Student: A phenylalanine stands out on this target, an aromatic ring in a site rich in acidic side chains. The target is a tetratricopeptide repeat protein from Tumebacillus, possibly just one domain of it.

Its sequence is: MSLEKKKVKALDLMEVKDYANAITLFKTIIQSPEFDTFEEKHLVYQSLGVSYLEMHAFDDAISALKASLACSPEPIETADYVTLADTHSFLSVAYEEKSAFGFDPVEGVKGAIAWH

The starting design, a minibinder of 65 residues, is: MIEYFRDFLISIFELIVVAYVLAYRMKNGEATDEDIEKLQRKRKNFEIHKERFEKRLKELEEKLQ

In silico complex, binder last:
Amino acid sequence: MSLEKKKVKALDLMEVKDYANAITLFKTIIQSPEFDTFEEKHLVYQSLGVSYLEMHAFDDAISALKASLACSPEPIETADYVTLADTHSFLSVAYEEKSAFGFDPVEGVKGAIAWH
Amino acid sequence: MIEYFRDFLISIFELIVVAYVLAYRMKNGEATDEDIEKLQRKRKNFEIHKERFEKRLKELEEKLQ
Repeated sequence: MSLEKKKVKALDLMEVKDYANAITLFKTIIQSPEFDTFEEKHLVYQSLGVSYLEMHAFDDAISALKASLACSPEPIETADYVTLADTHSFLSVAYEEKSAFGFDPVEGVKGAIAWH
Repeated sequence: MIEYFRDFLISIFELIVVAYVLAYRMKNGEATDEDIEKLQRKRKNFEIHKERFEKRLKELEEKLQ
């Protein structure tokens, strides 16, 4: 199965909210030898990051979204909702949710402080 | 507030992804009426989440004044 077909299958898994299997398939795509020259690398990493975000795996979401930024500059236009859904916006959400809900087991009060 | 913004961003992402998959399937002669209907459902879903976010944002702006 080609990387394009695998990507579409992984996106279909996200559609039915099967993020765990989507994540597994995205990781398989990333580990493939053909991935280094794959033109849609940023979409793969972005989709992986969104899948992690939906599962509240915020550290993994941040890592994936940063990898998306490193692959290529997104064609960021001043277009309305496409601009809002860009990787920077998702990264901002991931950091904010980590701060609000991620009680670090160290001390256990960081989230409460950020909440107040 | 952050959950409303997250849901709005996710609804945009889902709409873009469904449009991308439809375009891919149209290119390969594999698109179905279900793919088109899914796009319409995602447009409606986007509008719902956009409205919720804008309402919440307006409420917060009023509190800050």

How does it sit?

Tutor: Its first helix lies along the site, with its F13 against the target's phenylalanine, F90, and its second helix adds some peripheral contacts. The structures and all effects on binding are a model's predictions, with no assay behind them.

Student: The first round changes I to V at position 2 and F to Y at position 13. What happens?

Tutor: The pair ranks about the same and is not kept. Binder Y13 retains phenylalanine's packing on target M14, Q46, S47, V50 and F90, and its hydroxyl adds a hydrogen bond to S47. The shorter valine leaves target V93 and only grazes E96 and E97. A gain and a loss may be cancelling.

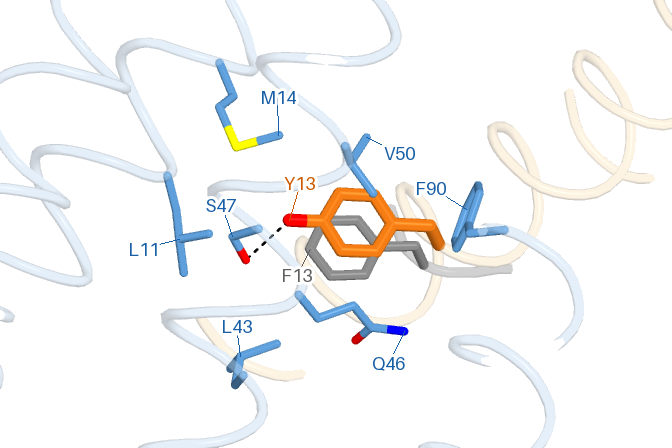
F to Y at position 13 near target M14, S47, V50 and F90, with the old side chain gray, the new one orange and target residues blue. The close-ups each come from a single predicted structure, whose polar contacts are dashed; the description keeps to bonds found in a majority of the models.

Student: What about I to M at position 10 with K to R at position 38?

Tutor: That is superior by the score and becomes the working design. On the first helix, flexible methionine keeps isoleucine's contact with target E54 and also reaches V50. On the second, lysine simply rested against target E15, whereas arginine forms salt bridges with D12 and E15. Binder R6 also gains a bridge to target E54. Either change could be responsible.

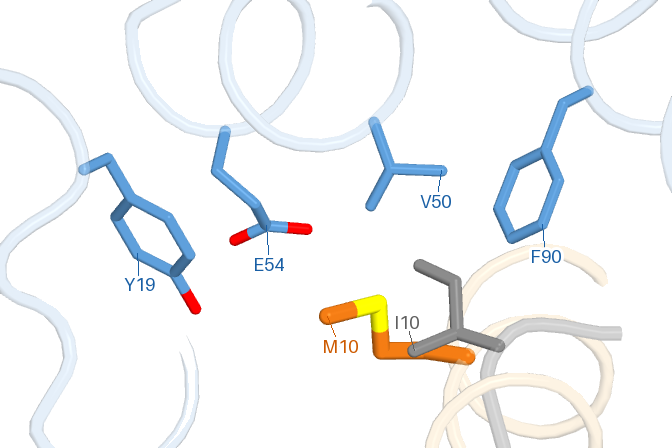
I to M at position 10, beside target V50, E54 and F90.

Student: And F to R at position 5?

Tutor: The ranking holds level, so phenylalanine stays. Its ring lies on target S89 and V93, and arginine trades that packing for a salt bridge with target E96. Where greasy and acidic residues adjoin, either chemistry seems to serve.

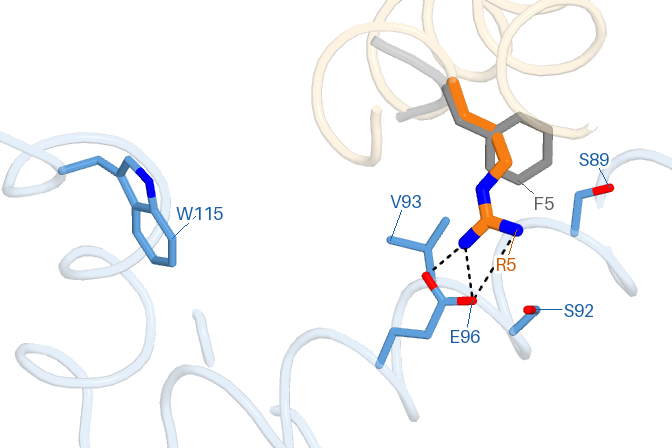
F to R at position 5, near target S89, V93 and E96.

Student: How about R to Q at position 25 and K to R at position 42?

Tutor: Together they rank far worse, and the binder can no longer be placed reliably. In the working design, R25 pairs with target D12 and K42 with target E15. Glutamine gives up the positive charge while arginine keeps it, so I suspect position 25, though the pair cannot settle that.

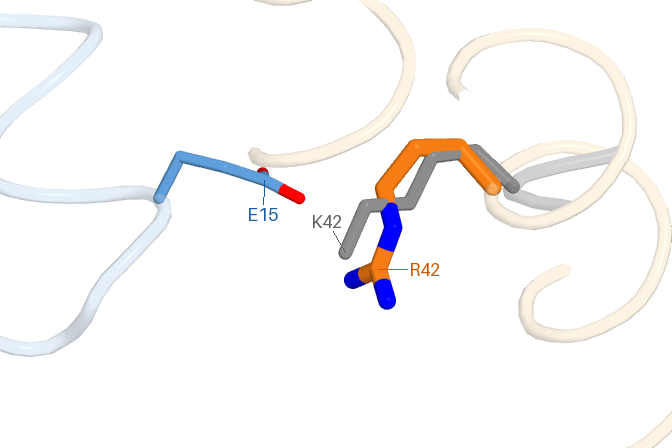
K to R at position 42 near target E15, with the variant laid onto the earlier design's pose.

Student: What does Y to E at position 20 do?

Tutor: It makes no real difference to the ranking and is set aside. Tyrosine packs against target K7, L11 and E40, hydrogen bonding to K7 and E40. Glutamate forms a salt bridge with K7 and touches target L43, but brings its negative charge close to E40. Attraction and repulsion may roughly balance.

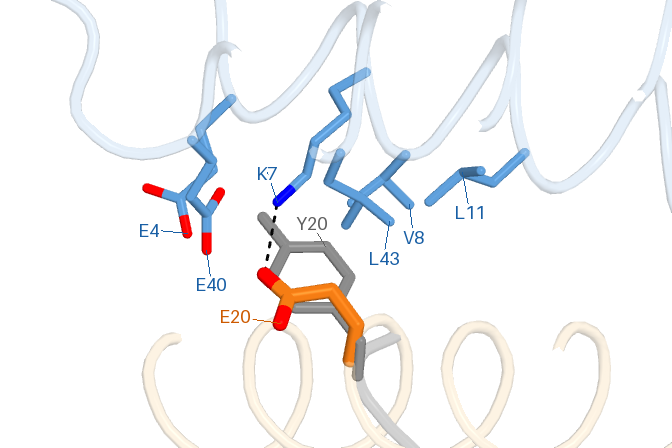
Y to E at position 20, among target K7, L11, E40 and L43.

Student: Suppose we change R to N at position 6 and F to L at position 13.

Tutor: The variant is far inferior by the score, with no dependable arrangement on the target. Asparagine lacks the charge with which binder R6 bridges target E54 and E97, and leucine lacks the flat ring that lies among target M14, V50 and F90. Either loss might be enough.

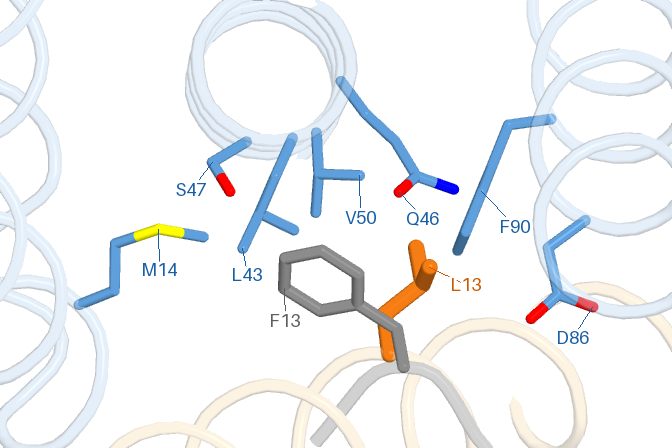
F to L at position 13 near target M14, V50 and F90, with the variant superimposed on the earlier design's pose.

Student: And Y to N at position 24?

Tutor: It ranks far worse. The tyrosine covers target E4 and V8, while the small, polar asparagine only brushes E4. Nearby, binder Y20 loses target L11, and binder V21 loses V8 and L11. The ring probably helps seat this whole end of the helix.

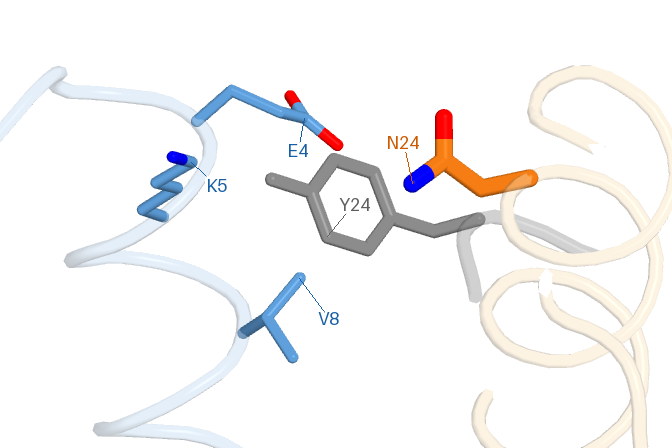
Y to N at position 24, facing target E4, K5 and V8.

Student: How does F to H at position 13 fare?

Tutor: By the score it is far inferior. Histidine still meets target S47, V50 and F90 but loses M14 and Q46. Being aromatic is apparently insufficient: this smaller, more polar ring likely fills the pocket less well.

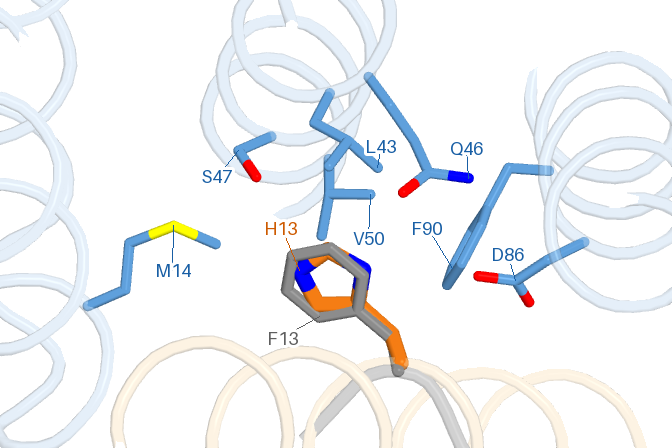
F to H at position 13, among target M14, Q46, S47, V50 and F90.

Student: What about F to R at position 13?

Tutor: That ranks worse, though the drop is not as steep. Arginine is long enough to pack on target M14, S47, V50 and F90, and it hydrogen bonds to Q46 and S47. Those bonds may not repay the cost of putting a charge among greasy side chains.

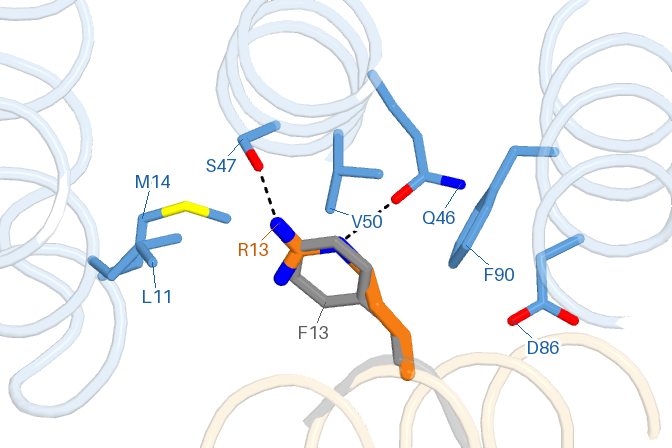
F to R at position 13, among target M14, Q46, S47, V50 and F90.

Student: And F to L at position 13 by itself?

Tutor: Far worse is how it ranks, and the binder's placement becomes uncertain. So this change suffices for a collapse like the one with asparagine at position 6. Leucine is hydrophobic, which suggests the pocket between target M14 and F90 also asks for size and a flat shape.

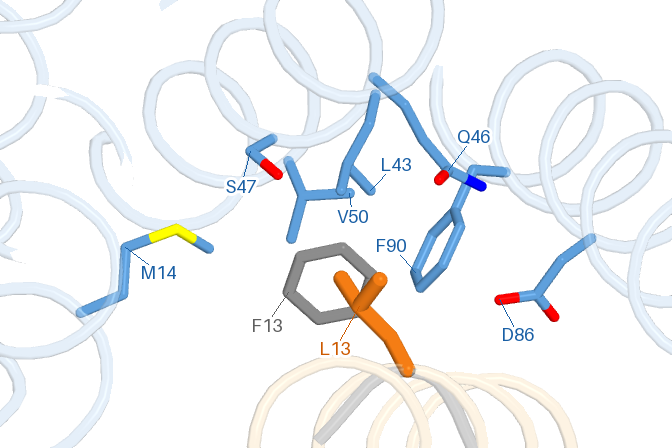
F to L at position 13, surrounded by target M14, S47, V50 and F90.

Student: What comes of Y to L at position 20 with R to Q at position 38?

Tutor: The pair is far inferior by the score and yields no trustworthy complex. Leucine cannot make tyrosine's hydrogen bonds to target K7 and E40, and glutamine cannot make arginine's salt bridges to target D12 and E15. Both remove polar attractions, and their effects cannot be separated.

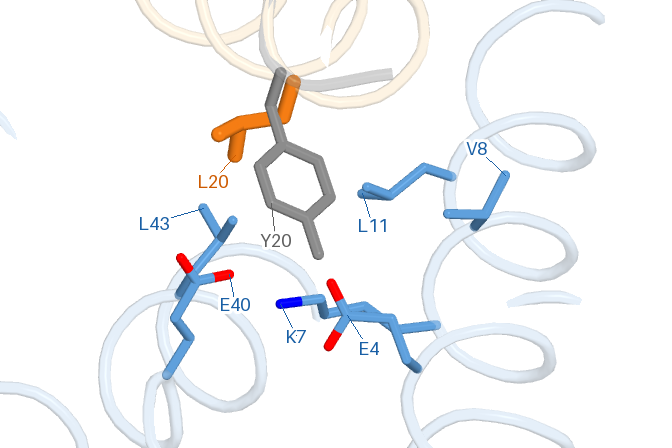
Y to L at position 20 near target K7, L11 and E40, with the variant laid onto the earlier design's pose.

Student: How about I to M at position 2?

Tutor: It ranks better, and methionine joins the working design. At the start of the first helix, isoleucine packs on target V93 and E96, while methionine packs on E96 alone. The contacts do not explain this gain.

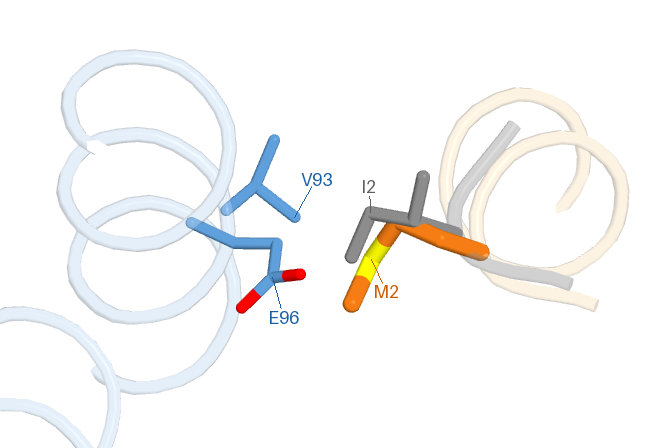
I to M at position 2, beside target V93 and E96.

Student: And F to K at position 5 with R to V at position 25?

Tutor: The result ranks far worse, without a reliable pose. Lysine replaces the ring on target S89 and V93, and valine cannot form the salt bridge to target D12. Position 5 has already tolerated a positive charge, while both variants lacking binder R25 fall sharply. That points toward R25, though it is never changed alone.

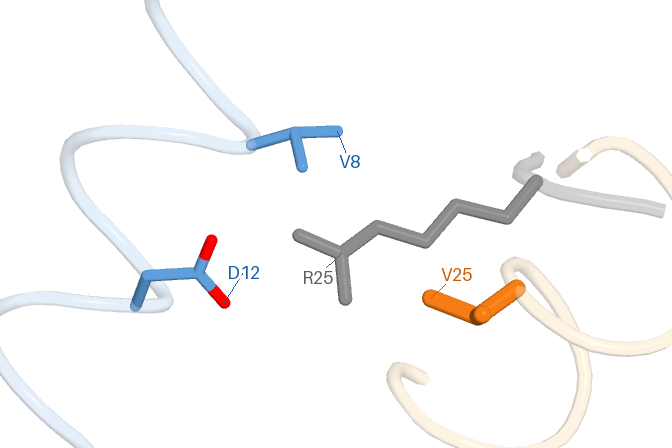
R to V at position 25 near target V8 and D12, with the variant placed on the earlier design's pose.

Student: What of L to A at position 9 and R to K at position 38?

Tutor: They are about equal to the working design by the score and are not adopted. Leucine packs on target D86, S89 and F90, and alanine keeps only F90. Lysine drops arginine's bridge to target D12 and just skims E15. New contacts may compensate, including binder M2 on target V93 and a hydrogen bond from the backbone at binder F13 to target D86.

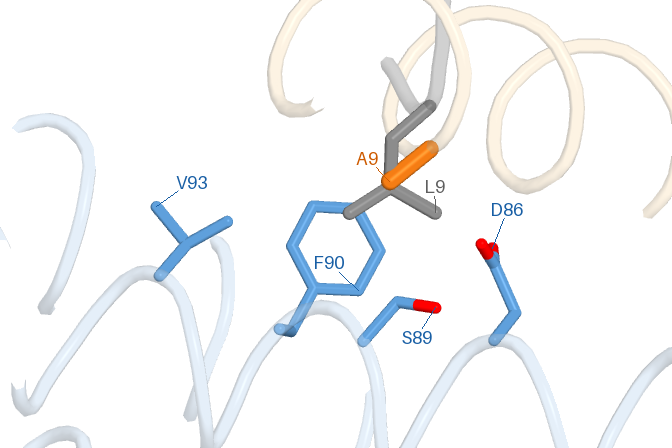
L to A at position 9, near target D86, S89 and F90.

Student: Suppose we take R to E at position 6 and L to Y at position 9.

Tutor: That combination ranks worse. Glutamate forfeits the salt bridges to target E54 and E97 and puts a like charge beside E97. Tyrosine keeps only target S89 of leucine's partners, and binder F5 loses its packing too. Charge repulsion and an ill-fitting ring are both plausible causes.

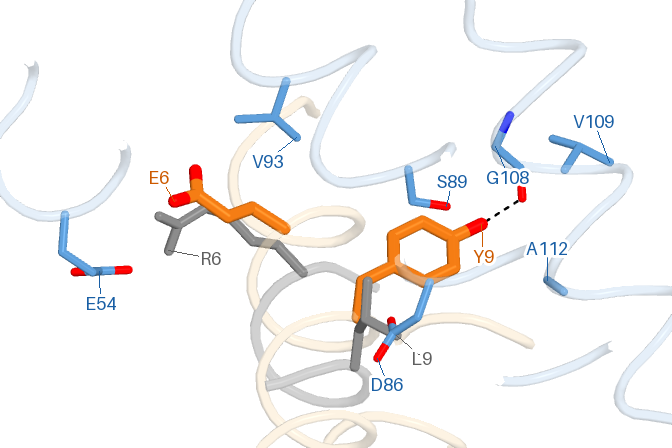
L to Y at position 9 and R to E at position 6, near target E54, D86, S89 and V93.

Student: What does F to Y at position 13 do on its own?

Tutor: It is superior by the score and is carried forward. The ring preserves the packing on target M14, Q46, S47, V50 and F90, and the hydroxyl hydrogen bonds to S47, apparently adding a polar partner without sacrificing fit. In the first round, valine at position 2 may have masked this benefit, but the rest of the binder also differed then.

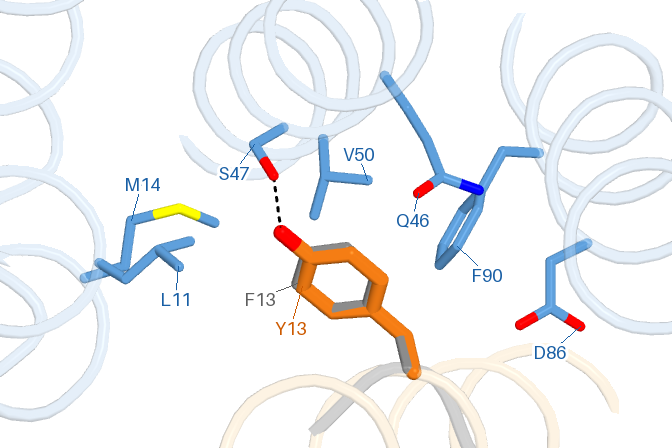
F to Y at position 13, among target M14, Q46, S47, V50 and F90.

Student: And V to A at position 17 with N to R at position 28?

Tutor: This variant ranks far worse, and its position on the target is unresolved. Alanine shortens a side chain that packs on target L11. Binder N28 has no consistent target contact, so the existing contacts say little about what a long, charged arginine does there.

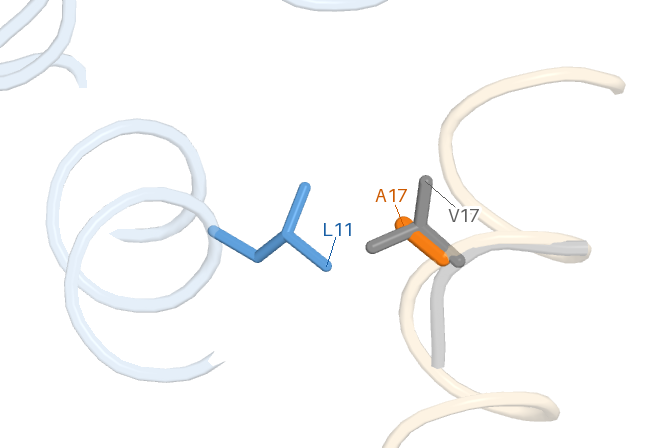
V to A at position 17 near target L11, with the variant laid onto the earlier design's pose.

Student: How about I to K at position 12 with V to A at position 17?

Tutor: These rank better, and both enter the working design. Isoleucine hardly reaches target V82 and D86, whereas lysine lies against D86 and forms a salt bridge with it. Alanine retains only a faint touch on target L11. Binder R38 swaps its bridge from target D12 to E15, and binder Y13 loses target Q46. The lysine's bridge is a plausible source of the gain, though it is not isolated. Alanine is tolerated here, casting suspicion on arginine at position 28 in the previous round.

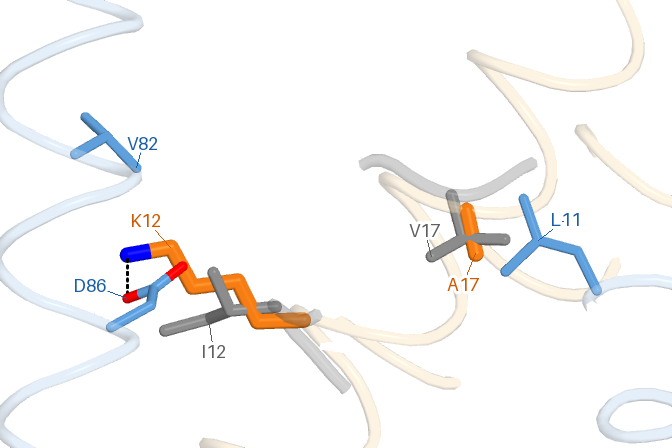
I to K at position 12 and V to A at position 17, near target L11, V82 and D86.

Student: Which design is best overall?

Tutor: That one. It carries M2, M10, K12, Y13, A17 and R38, ranks far better than the start, and has a confidently predicted interface.

Its sequence is: MMEYFRDFLMSKYELIAVAYVLAYRMKNGEATDEDIERLQRKRKNFEIHKERFEKRLKELEEKLQ

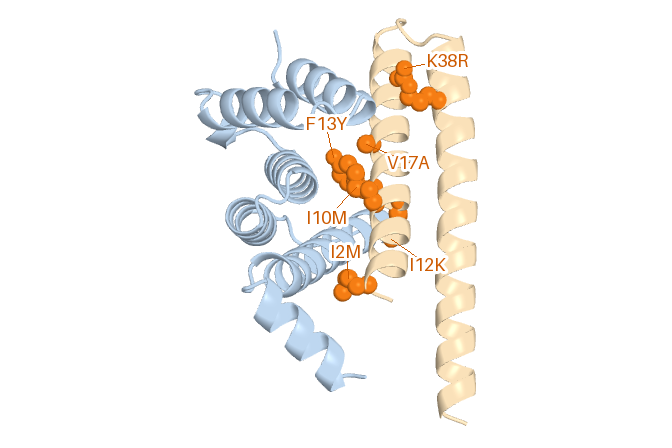
The whole final complex, with the target pale blue, the binder pale orange and side chains that differ from the start as orange spheres.

Student: So what does this target want from a binder?

Tutor: The predictions favor a helix with a large aromatic ring at position 13, among target M14, V50 and F90, preferably tyrosine for its hydrogen bond to S47. Leucine, histidine and arginine are best avoided there. They also favor tyrosine at position 24 over target V8, where asparagine costs a great deal. Binder L9, M10, Y20 and V21 supply further packing, and methionine is preferred at position 2 for reasons that remain unclear.

Around that core, the predictions favor positive charges facing the target's acids: binder R6 toward E54 and E97, K12 toward D86, R25 toward D12, and R38 and K42 toward E15. That evidence comes from paired changes, so each individual share is uncertain. Positions 5, 9, 17 and 20 accept some substitutions, but variants that remove the positive charge at position 6, 25 or 38 all rank worse.